The binder covers a surface made of two parts: a stretch of β-strands with exposed hydrophobic side chains, and a neighbouring helical region where nonpolar and charged residues mix. This surface belongs to the target, a CRP-like cAMP-binding protein from Desulfobaculum. The binder, an 86-residue minibinder, lays its first helix across both parts and pairs its first strand with a target strand.

Target sequence: MITLNDLKSVPMLQGLGDEALKKMLPLAHIETYAEDQIIYETNSHAENFYIVRSGKALLEGDLNEDVTVSLAALKPGYLFGWYALLPNSNHTMRARATESSEIIVIPGDGLRMLMDEDHDFGYRLMNRLYMLLKIRLDHRSEQFMKILARHPDLTSGTED

Starting binder: DDAYIDDLAFQILLVVFNILLDVTDDDDDVDVYIRMRNKEGRIKFVRLRFPALLDPPNMSDDEVDAQYDEASREIKAALRKLEADQ

Predicted starting complex, target first:
């Protein structure tokens, strides 16, 4: 049901090579989600990697009981829930399908076992994760500074 | 109240920032939805576009700053629209 091409289209998995992706395939299964169905909640245990095969999902965070902000950013080929690579990790945001969707689900425990059994695979995956984390850290620092510059106290009340 | 809207828009930008960190792909603008639930349980949505890249190719720092200013203005306008809707 799931093919090697399904995994090859995922940017985070690019560079692992066909042999590594073939080892991941047996770990994967498809789950279907209806429109508005919750995939995982904020702060829930991060059990699985998720890849959108078809449909669309979003990530969202609550400001308070009454206000939720959502980004409709998860299109076919997008991976989310990647904290599941580490044991005892939690999801930081809520994930929800915005339409009928097929999601490829890969258990984090299975990936960790594969990494323990095949250290070349483990090194390649962790190297990709490290590169992604480094890029995101750099972006977070710059984006945070730009958002801080838009703080109301910095943009008003000091005109003289 | 403009002070309330300004503060809420800033908090929304922080949430957008945090969510973008969880996304592995960055090839398009993203839709930002503001879901507001009133005390009666009704949900209202406002959709707007937000640039996903901090440092897009072929843009100056001034142009990037203008994108953030525009996003802030769009979020504030969306919040005012939500307050005007009953």

All structures here are computer models, and binding effects are predicted from them rather than measured. Each mutant carries one substitution and is compared with its parent, the best design so far.

The binder's Asp26, in a loop, only grazes target Tyr78. Which way does predicted affinity move with D26Q?

Result: It stays about level. Gln26 grazes the same ring, which suggests a peripheral position. Binder Asp27 loses its salt bridge to target Lys75 at no evident cost.

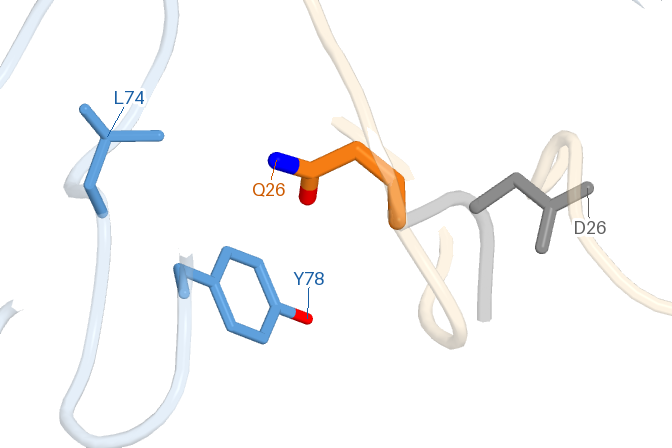
D26Q near target Leu74 and Tyr78, with the old side chain gray, the new one orange and target residues blue. Throughout, dashed lines are the polar contacts of just the one model drawn; the text counts only contacts that most of the models share.

Asp6, in the binder's first helix, rests against target Pro152. Does D6E make a weaker binder?

Result: No, predicted binding is essentially unchanged. Glutamate keeps both the charge and the proline contact, probably making its extra length easy to accommodate.

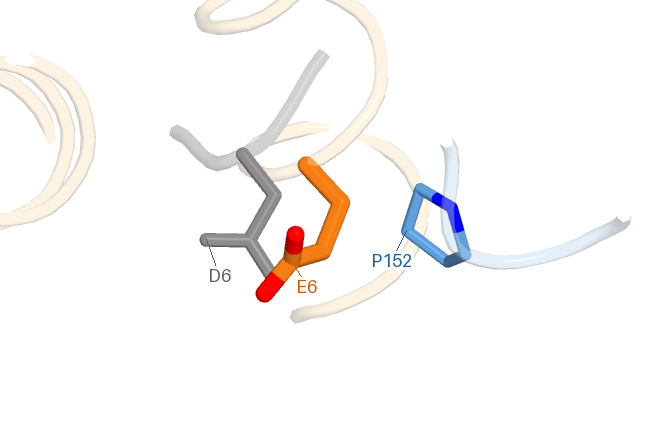
D6E beside target Pro152.

Tyr68, in the binder's second helix, lies against target Lys146 and Ile147. Does Y68W leave the target more firmly bound?

Result: No, about as firmly in the model. Tryptophan keeps target Ile147 and trades Lys146 for Gln143 and Arg150, apparently an even exchange.

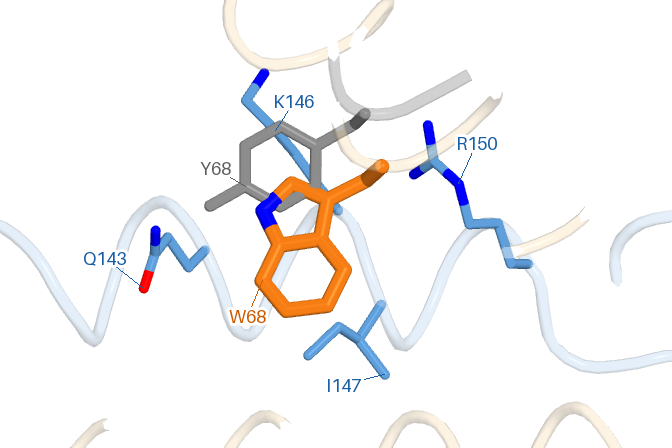
Y68W among target Gln143, Lys146, Ile147 and Arg150.

Leu13, in the binder's first helix, touches target Ile147. Is L13N an improvement?

Result: No, a predicted regression. Asn13 makes no lasting target contact, and binder Phe17 also loses its hold on Ile147. A polar amide probably suits this hydrophobic patch poorly.

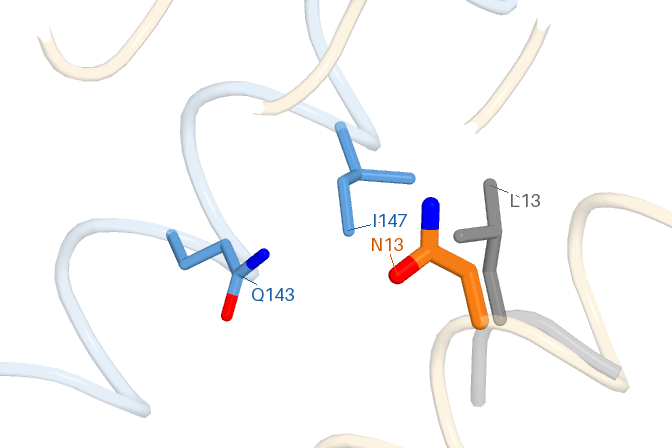
L13N near target Gln143 and Ile147.

Asn18, in the binder's first helix, just brushes target Arg140. Should N18Q go into an affinity-maturation round?

Result: Optional; predicted binding seems unaffected. The longer amide reaches target Met93, and nearby binder residues gain hydrogen bonds to target Arg136 and Arg140. Added contacts need not bring a net gain.

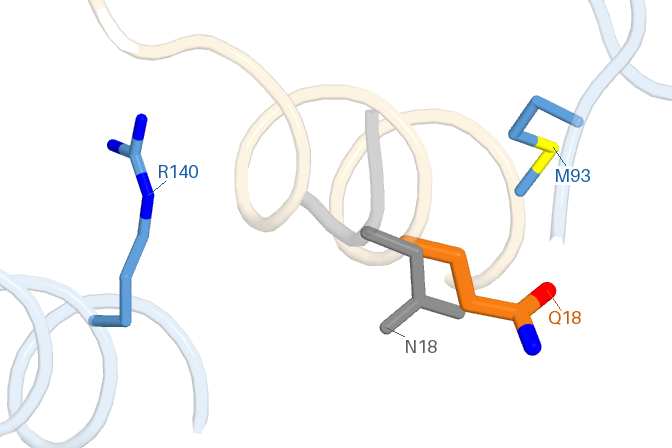
N18Q with target Met93 and Arg140.

Leu21, late in the binder's first helix, leans on target Arg136 and Arg140. True or false: with L21S, the binder no longer binds as well as the parent?

Result: False; it is predicted to bind about as well. Ser21 makes a backbone-mediated hydrogen bond with target Arg136, which may offset the lost packing.

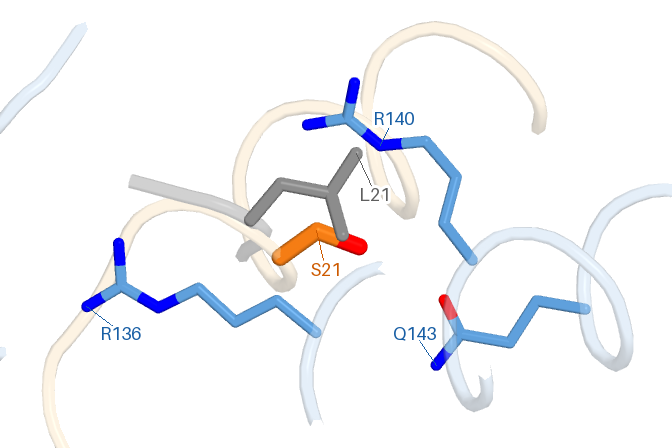
L21S near target Arg136, Arg140 and Gln143.

Val15, in the binder's first helix, meets Leu63 and Val69 on the target's strands. In which direction does V15L move affinity?

Result: Sharply upward in the prediction, and this mutant replaces the starting design as parent. Leu15 touches the same two residues, so its extra carbon plausibly fills the hydrophobic space more snugly; leucine also favors helices more than valine does. Elsewhere, binder Phe17 gains contact with target Phe144.

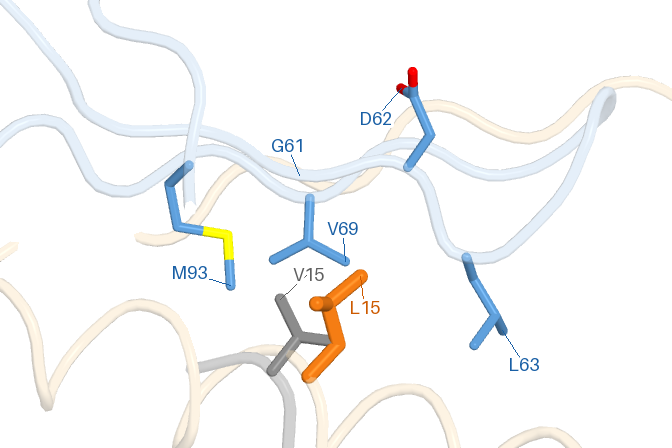
V15L among target Gly61, Asp62, Leu63, Val69 and Met93.

Glu74, in the binder's second helix, has no consistent contact with the target. Does E74Q weaken binding?

Result: Yes, modelled binding is weaker. Gln74 also stays clear of the target, while binder Asp6 and Phe10 lose touch with target Pro152. The contacts do not explain how removing this charge would cause that.

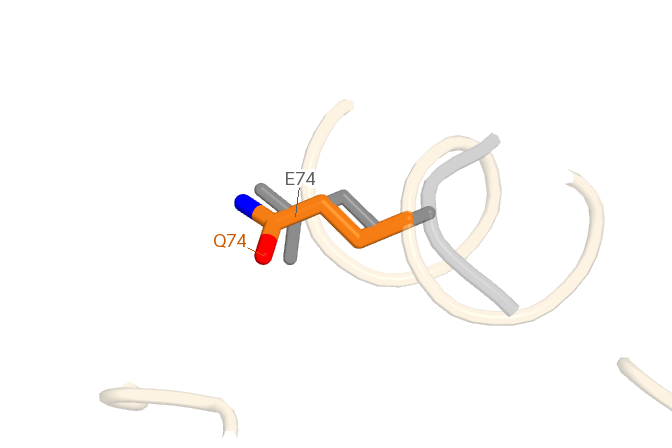
E74Q, with no target residue near enough to draw.

Phe17, in the binder's first helix, sits against target Arg140, Gln143, Phe144 and Ile147. Does the F17L mutant hold the target more firmly than the parent does?

Result: Yes, more firmly by prediction, so F17L joins V15L in the parent. Leu17 keeps all those partners except Arg140. Binder Leu13 regains target Ile147, a contact lost with V15L, and binder Asp7 gains a hydrogen bond to target His151. The smaller side chain may let the helices settle together better.

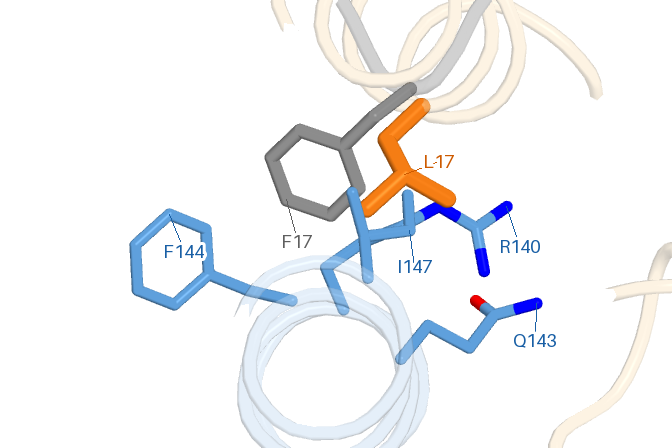
F17L among target Arg140, Gln143, Phe144 and Ile147.

Phe10, in the binder's first helix, nestles against target Ile147, Leu148 and His151. Does F10Y improve binding?

Result: No, it is a computed step backward. Tyr10 exchanges target Leu148 for Pro152, and binder Asp7 loses its hydrogen bond. The added hydroxyl may push the ring out of a largely nonpolar seat.

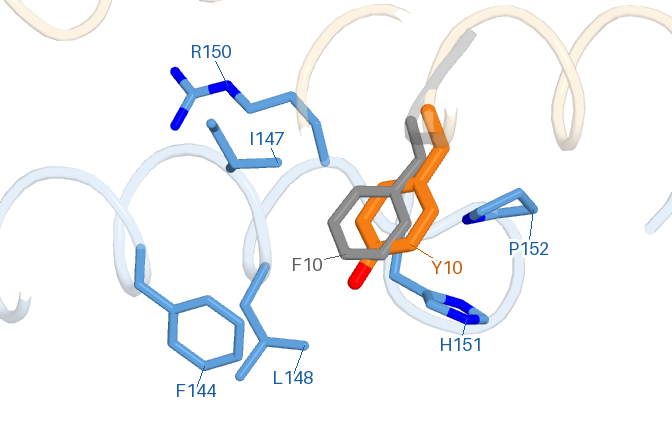
F10Y with target residues including Ile147, Leu148, His151 and Pro152.

In the current parent, the binder's Asn18 lightly touches target Met93. Does N18D belong in an affinity-maturation round?

Result: No; it seems to undermine predicted binding. Asp18 forms a salt bridge with target Arg140, but binder Asp27 loses its bonds to target Lys75 and Tyr78. Since neutral glutamine is tolerated in an earlier parent, the cost may lie in stripping water from a charged group.

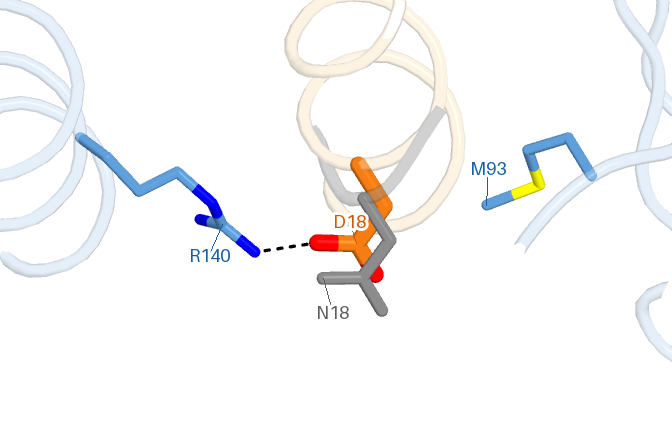
N18D with target Met93 and Arg140.

Val64, in the binder's second helix, now only skims target Lys146. True or false: the V64S mutant binds less well than the parent?

Result: True, according to the prediction. Ser64 skims the same lysine, so the contacts offer no clear reason.

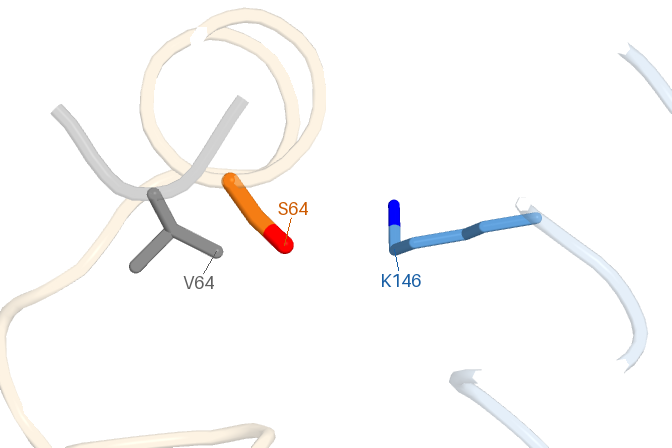
V64S beside target Lys146.

The binder's Asp6 still rests on target Pro152. Where does affinity go with D6M?

Result: Downward, in the model. Met6 finds no stable partner, and binder Asp7 loses its hydrogen bond to target His151. Given the earlier tolerance of glutamate, an acidic residue may suit this spot, as it often does near a helix's beginning.

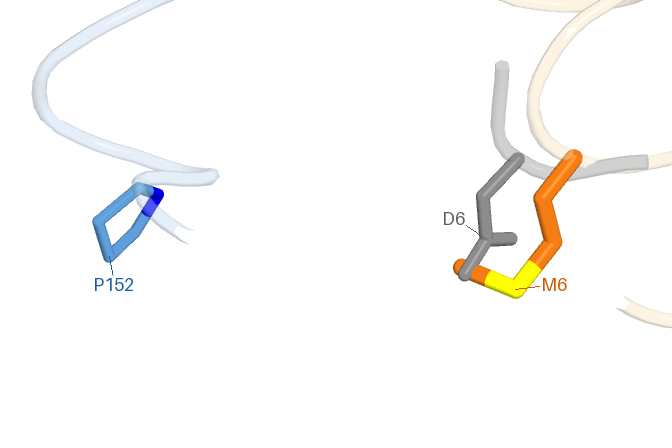
D6M near target Pro152.

Pro51, in the binder's second strand, hydrogen-bonds through its backbone to target Gln143. Does P51K make a weaker binder?

Result: Yes, it is expected to be weaker. Lys51 loses that bond and gains no regular partner. Proline's rigidity probably helps hold the backbone in position.

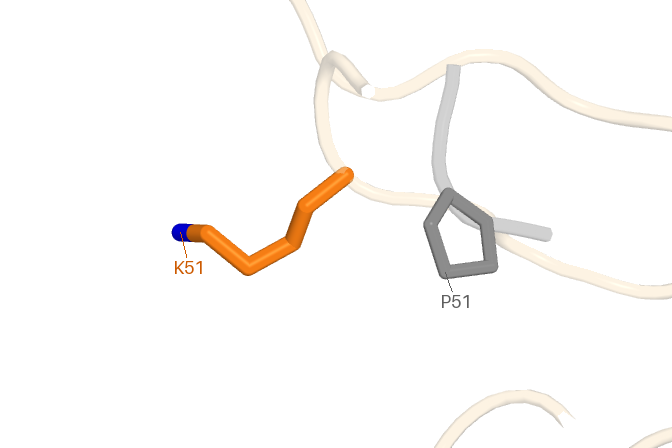
P51K, with no target residue within drawing range.

Asp65, in the binder's second helix, forms salt bridges with target Lys146 and Arg150. Is the target held more firmly with D65Y?

Result: No, less firmly by prediction. Tyrosine lies against both residues but cannot balance their positive charges, the likely source of the loss.

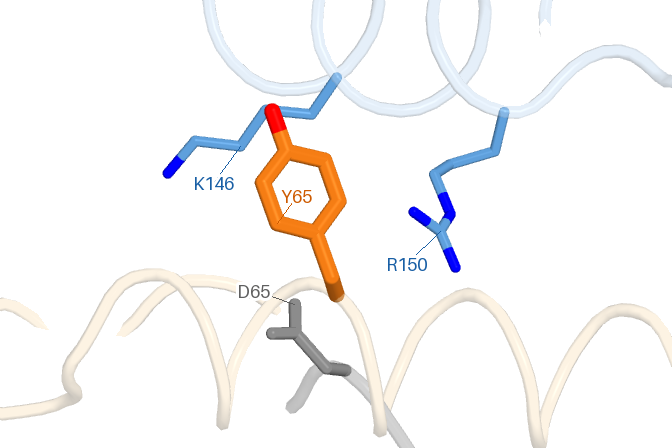
D65Y with target Lys146 and Arg150.

Lys76, in the binder's second helix, makes marginal contact with target Arg150. Is the K76Y mutant an improvement?

Result: No, a large predicted regression. Tyr76 has no persistent target contact, and binder Asp7, Val23 and Leu54 each lose an interaction. These scattered losses could reflect a shift in fold or placement, though local contacts cannot account for so large a drop.

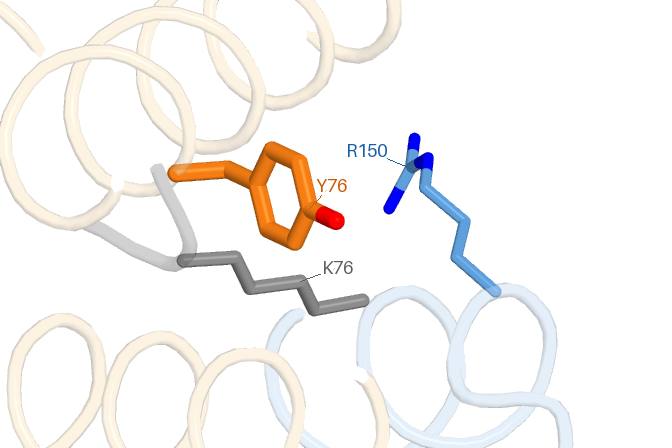
K76Y near target Arg150.

The best design carries V15L and F17L and is predicted to bind far better than the start: DDAYIDDLAFQILLLVLNILLDVTDDDDDVDVYIRMRNKEGRIKFVRLRFPALLDPPNMSDDEVDAQYDEASREIKAALRKLEADQ

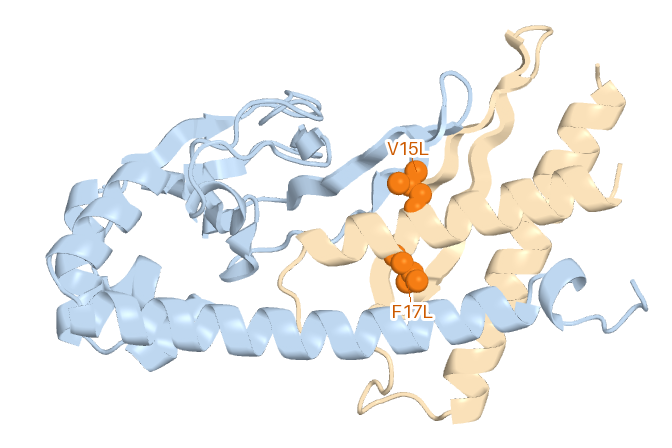
The final complex, with the target pale blue, the binder pale orange and the V15L and F17L side chains as orange spheres.

For this target, the predictions favor a hydrophobic face on the binder's first helix, with side chains sized to fit. Binder Leu15, Val16 and Ile19 cover the target's strands around Leu63, Val69, Leu71 and Met93, while binder Phe10, Leu13 and Leu17 gather around target Ile147. Leucine is preferred to the smaller valine at 15 and to the larger phenylalanine at 17.

Around that core, the models favor an acidic binder residue at 65, facing target Lys146 and Arg150, along with an acid at 6, a neutral amide at 18 and proline at 51. Backbone pairing by binder residues 31, 33, 35 and 37 persists, though no substitution tests it. The predictions argue against added polarity at binder positions 10, 13 and 64, and against a negative charge at 18. They also favor keeping binder Glu74 and Lys76: a residue with little target contact is not necessarily free to change.